User: The target is an ACB domain-containing protein from a viral metagenome.

Target sequence: METASAFEEVLANLKGVDTDKLSNLSDAIKLDFYKYYKQATVGDCNIPEPYTIYYTAHAKWAAWKSLEGMAIEDAMREYINYYKNYIGGGTAAVVAAVAA

Starting nanobody, numbered sequentially: EVQLLESGGGEVQPGGSLRLSCAASGSTSGILLSSWYRQAPGKQREWVSTITRGGSISYAESVKGRFTISRDNAKNTLYLQMSSLRAEDTAVYYCARRGALDYRTLVAPIYWGQGTLVTVKP

Modelled complex:
Amino acid sequence: METASAFEEVLANLKGVDTDKLSNLSDAIKLDFYKYYKQATVGDCNIPEPYTIYYTAHAKWAAWKSLEGMAIEDAMREYINYYKNYIGGGTAAVVAAVAA
Amino acid sequence: EVQLLESGGGEVQPGGSLRLSCAASGSTSGILLSSWYRQAPGKQREWVSTITRGGSISYAESVKGRFTISRDNAKNTLYLQMSSLRAEDTAVYYCARRGALDYRTLVAPIYWGQGTLVTVKP
Repeated sequence: METASAFEEVLANLKGVDTDKLSNLSDAIKLDFYKYYKQATVGDCNIPEPYTIYYTAHAKWAAWKSLEGMAIEDAMREYINYYKNYIGGGTAAVVAAVAA
Repeated sequence: EVQLLESGGGEVQPGGSLRLSCAASGSTSGILLSSWYRQAPGKQREWVSTITRGGSISYAESVKGRFTISRDNAKNTLYLQMSSLRAEDTAVYYCARRGALDYRTLVAPIYWGQGTLVTVKP
């Protein structure tokens, strides 16, 4: 299975995931999803470091910045792995994107 | 809010070519993924191709080498050049755009066009 195809399937599946299941994930795990998504969709971090007093913005920036140099395919693969490990369902859930 | 309008569908013979367009209006500054999907009668919607904001391009195996995704950022338009068309390419083709991930909810909003029909007739 191509990594890009699996990445797209995972993104479609997340729309349909029970919000209670997502709310049980730690902020650290959610931040990891964010950083891999940004690396996969933009590439290396291209925004300036926020002041550290802006804790959420700085954490998001630092997480994304930490992936500098990571290939886009690898970022997609890590995102997919996180989905499998923390949300479950390694095969395509086919339904949620159609309902949108 | 983004609004998407596909065009360029129609009837074509096997081996023929079509170019689909998807014009976007509204705010697109947060869009990170621009994609084409398709849905044949009686089938599930399937992913065809994506271009990311960073410029990475990917294709479903079934269309690789025959379809080309591109964009014109000045016109806010996404394209799909389809060549060597086959009967199995018959479907309604949808433009989709996906925004930034809200890391707390893990939702990246997706916006869909209305679709444009492509028919490849024997």

Expert: All structures and changes in binding here come from prediction, not measurement.

User: What does L33G+R53K+R104L do to the nanobody?

Expert: It is predicted to impair binding greatly. Originally, binder L33 rests against target T41, while the backbones of R53 and R104 hydrogen-bond to target T41 and K30, respectively. The new design cannot be placed reliably, and no single swap can be blamed.

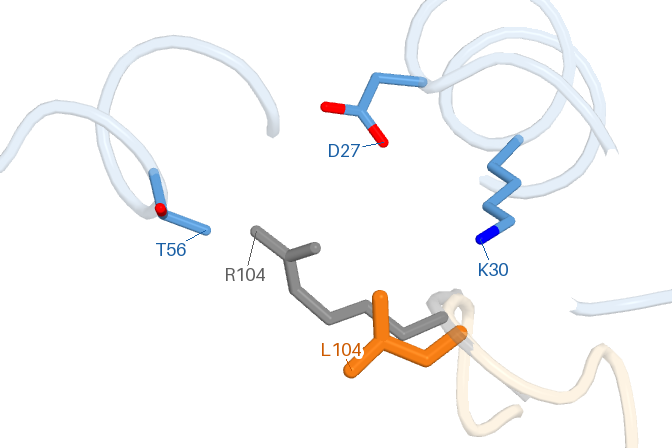
R104L beside target D27, K30 and T56, with the old side chain gray, the new one orange and target residues blue. These views use one predicted model apiece and draw its polar contacts as dashes; only those that persist from model to model count as bonds in the text.

User: What about S35R+G54L+T105I?

Expert: The predicted effect is strongly negative, with no dependable binding arrangement. Beforehand, binder S35 and T105 only graze target E8 and L22, and G54 shares a backbone hydrogen bond with target T41. All three swaps add bulk, so crowding is possible.

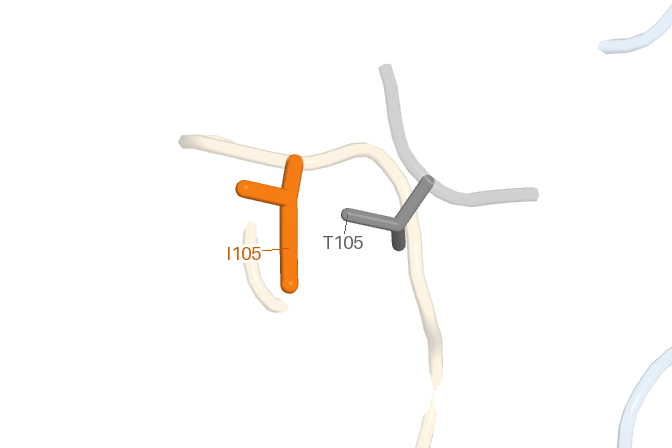
T105I overlaid on the earlier pose, with no target residue near enough to draw.

User: And R98L alone?

Expert: This swap is predicted to impair binding severely. Binder R98 lies against target L11, a seemingly suitable partner for leucine, yet the design has no convincing pose. The contacts do not explain why.

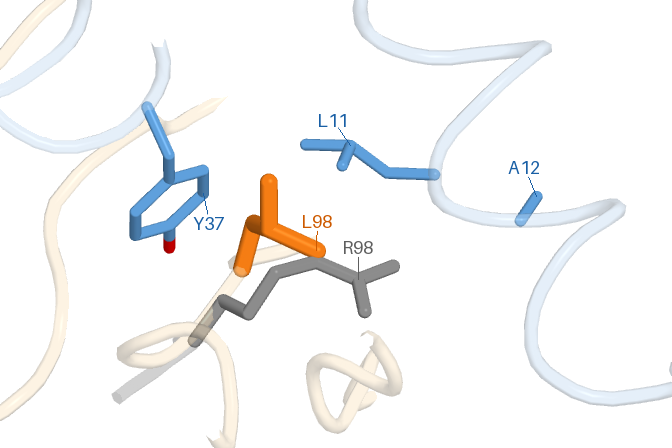
R98L near target L11, A12 and Y37.

User: How does S35R+R53A+L101D fare?

Expert: The predicted effect is again very negative, so the starting nanobody remains the parent sequence. There, binder S35 skims target E8, R53 bonds to the target T41 backbone, and L101 nestles among target F33, Y34 and Y37. Burying aspartate among those rings is probably costly, though the new geometry is uncertain and the swaps are not separated.

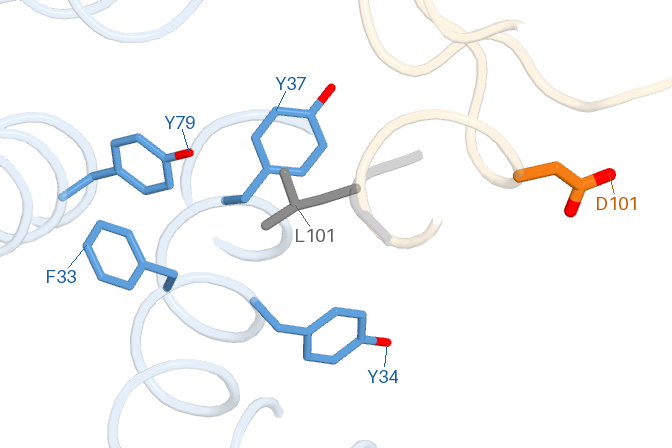
L101D superimposed on the earlier pose, with target F33, Y34, Y37 and Y79.

User: What happens with T52I+R98I+A108P?

Expert: It is predicted to improve binding greatly and becomes the parent sequence. Binder I52 keeps target T41 and adds I72, I98 stays against target L11, and P108 meets target L11 and Y37, where alanine hardly reached Y37.

Elsewhere, binder L33 gains target F7 and E8, and S35 hydrogen-bonds to E8. Binder W47 loses its packing with E8, L101 loses target F33, and R104 gives up its backbone bond to target K30. A better nonpolar fit may outweigh these losses, but the credit belongs to the swaps jointly.

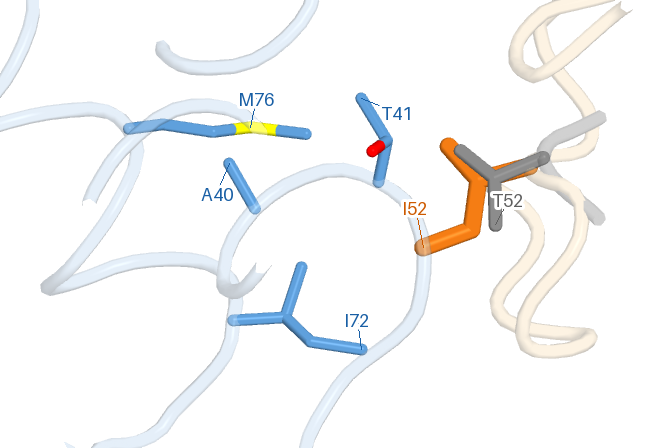
T52I among target A40, T41, I72 and M76.

User: What does S35A+S58M+G99I do?

Expert: Its predicted effect is negative. Binder M58 gains packing with target A4 and M76, I110 reaches target L11, and I99 preserves the backbone bond to target Y37. However, A35 cannot make serine's hydrogen bond to target E8, and binder L33 and L101 lose target T41 and Y34, respectively. The added packing apparently fails to compensate.

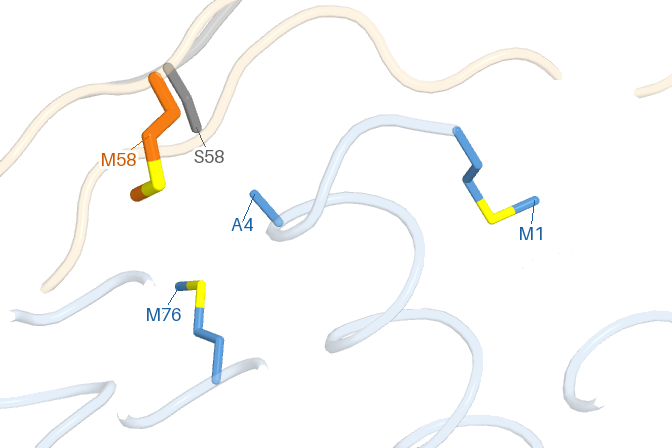
S58M with target M1, A4 and M76.

User: And L32W+I52T+I98L?

Expert: This design is predicted to impair binding sharply and has no trustworthy pose. In the parent sequence, L32 touches target Y37 and T41, I52 spans target T41 and I72, and I98 meets target L11. Leucine at 98 is a suspect, given its earlier result alone, but the other swaps may contribute.

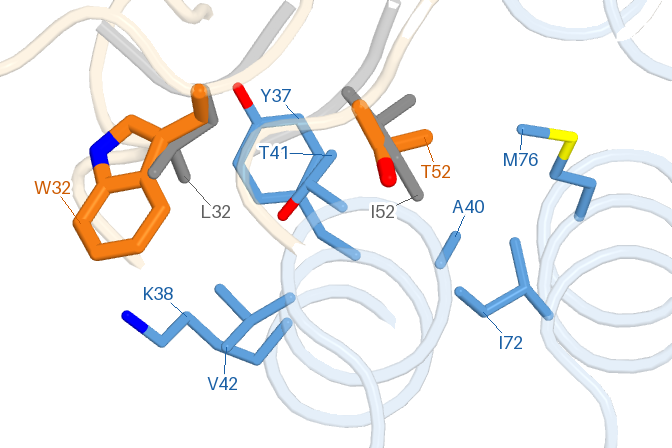
L32W and I52T near target Y37, T41, V42 and I72.

User: How about I52Y+P108L+I110F?

Expert: The predicted effect is heavily negative. These swaps enlarge binder residues already in contact: I52 with target T41 and I72, P108 with target L11 and Y37, and I110 with target A12. Space may be too tight, although there is no reliable structure to show it.

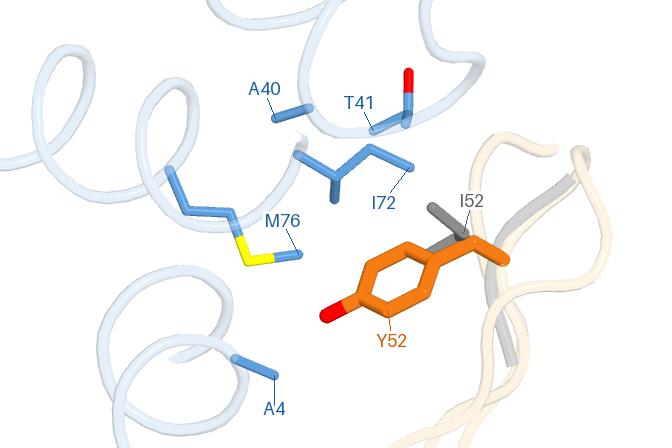
I52Y laid over the earlier pose, with target A4, A40, T41, I72 and M76.

User: What comes of I52E+Y59L+L106F?

Expert: It is predicted to impair binding greatly, leaving the placement unresolved. Binder Y59 only brushes target M1 beforehand, whereas I52 contacts target T41 and I72, and L106 contacts target K30 and F33. A charge beside nonpolar I72 or extra bulk at 106 could be responsible.

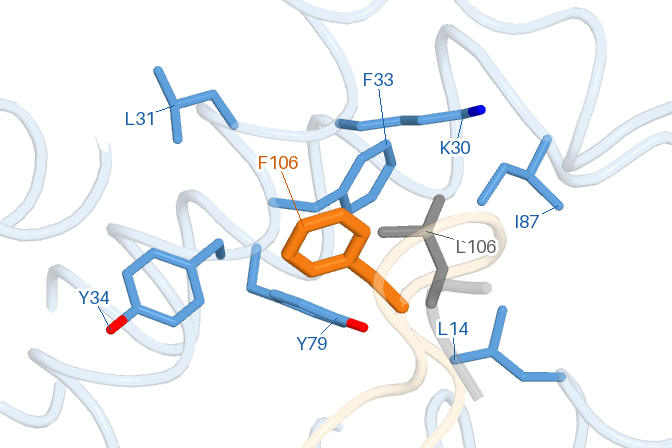
L106F overlaid on the earlier pose, near target L14, K30, F33 and Y34.

User: What does R104G do by itself?

Expert: The predicted effect is negative. Either residue only grazes target K30, but with glycine, binder L101 loses target Y34. Glycine's flexibility may loosen CDR3, the loop carrying both positions.

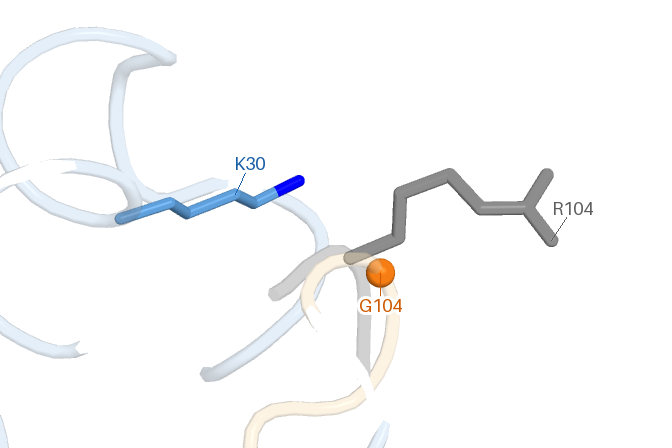
R104G beside target K30.

User: And R104K?

Expert: Predicted binding is essentially unchanged, and the parent sequence keeps R104. Lysine makes the same marginal contact with target K30, and may support the loop as arginine does.

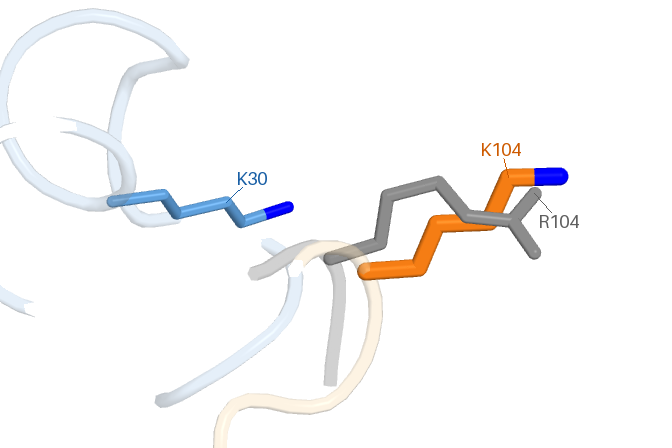
R104K beside target K30.

User: What about L32A+R53K+G54A?

Expert: This design is predicted to improve binding and becomes the parent sequence. Binder A32 still touches target Y37 and T41 despite its smaller size. K53 loses the backbone bond to target T41, while A54 keeps its own and adds packing with target V42. That new methyl contact may help, but its contribution is not isolated.

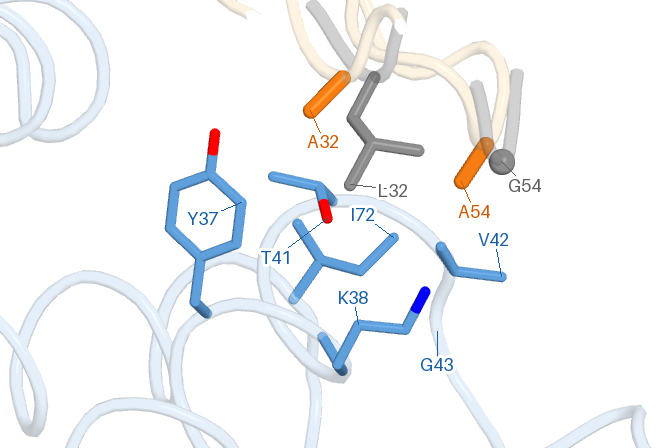
L32A and G54A near target Y37, T41, V42 and G43.

User: How does L101R fare?

Expert: A large negative effect is predicted. Binder L101 lies against target Y34 and Y37. Arginine keeps Y37 and both touches and hydrogen-bonds to target Y79, but loses Y34. The new bond probably cannot repay the cost of placing a charge in this aromatic pocket.

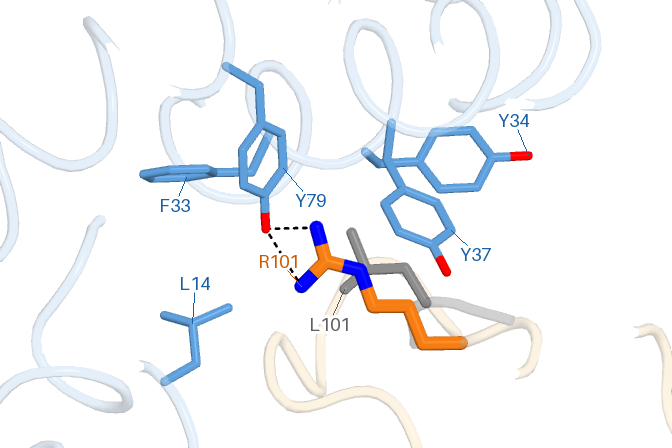
L101R among target L14, F33, Y34, Y37 and Y79.

User: What happens with K53Y+A100V+Y103W?

Expert: The predicted effect is about neutral, so the parent sequence stays. Binder Y53 rests more fully on target V42, while V100, like alanine, scarcely reaches target Y37. W103 retains tyrosine's contacts with target K30, L31, Y34, T56 and K60 and adds D27. Binder L101 loses target Y34, perhaps offsetting those gains.

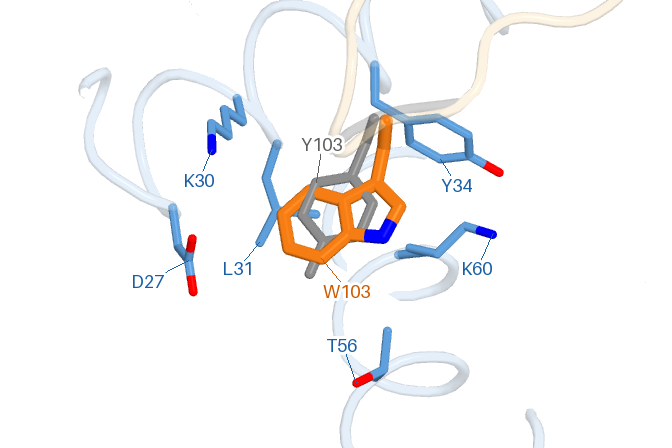
Y103W with target D27, K30, L31, Y34, T56 and K60.

User: And I52V?

Expert: It is predicted to improve binding and enters the parent sequence. Valine keeps the contacts with target T41 and I72, and binder S56 now also meets I72. Removing one carbon while retaining a branched, nonpolar shape may let this loop, CDR2, settle closer.

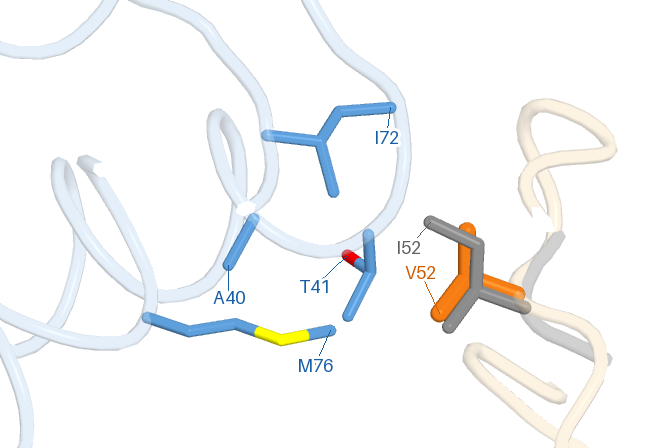
I52V among target A40, T41, I72 and M76.

User: What does T50V do?

Expert: Predicted binding stays about level, and T50 is retained. Valine still lies against target E8 but lacks threonine's hydrogen bond to it. Binder W47 gains a hydrogen bond to E8 and contact with target A4, which may compensate.

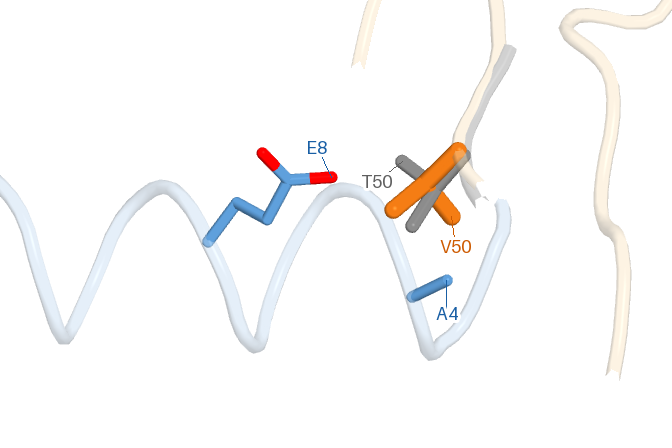
T50V beside target A4 and E8.

User: Which design is best overall?

Expert: The design carrying L32A+T52V+R53K+G54A+R98I+A108P, which has a confidently modelled interface and is predicted to bind far better than the start.

Its sequence: EVQLLESGGGEVQPGGSLRLSCAASGSTSGIALSSWYRQAPGKQREWVSTIVKAGSISYAESVKGRFTISRDNAKNTLYLQMSSLRAEDTAVYYCARIGALDYRTLVPPIYWGQGTLVTVKP

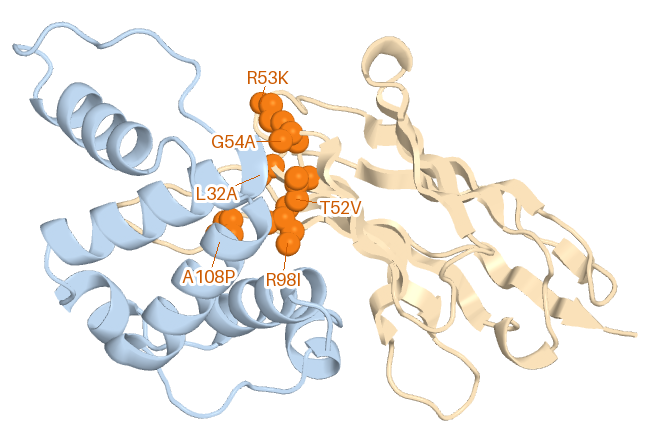
The whole final complex, with the target pale blue, the binder pale orange and side chains that differ from the start as orange spheres.

User: What does this target want from a binder?

Expert: The predictions favor compact, nonpolar side chains around target T41, V42 and I72. Valine at binder 52 has direct support, while A32 and A54 are supported only in combination. Backbone hydrogen bonds from binder 53 and 54 hold target T41.

In CDR3, they favor I98 against target L11 and P108 against target Y37, also introduced together, with uncharged L101 among target F33, Y34 and Y37. An aromatic residue at binder 103 covers the patch around target L31 and T56, and L106, V107 and I110 extend the nonpolar contact. Target E8 takes hydrogen bonds from binder S35, Y37 and T50, although the last appears replaceable, and binder K64 forms a salt bridge with target E2.

The predictions disfavor leucine at binder 98, arginine at 101 and glycine at 104. Less directly, combined swaps argue against aspartate at 101, replacing S35, and bulky or charged residues at 52.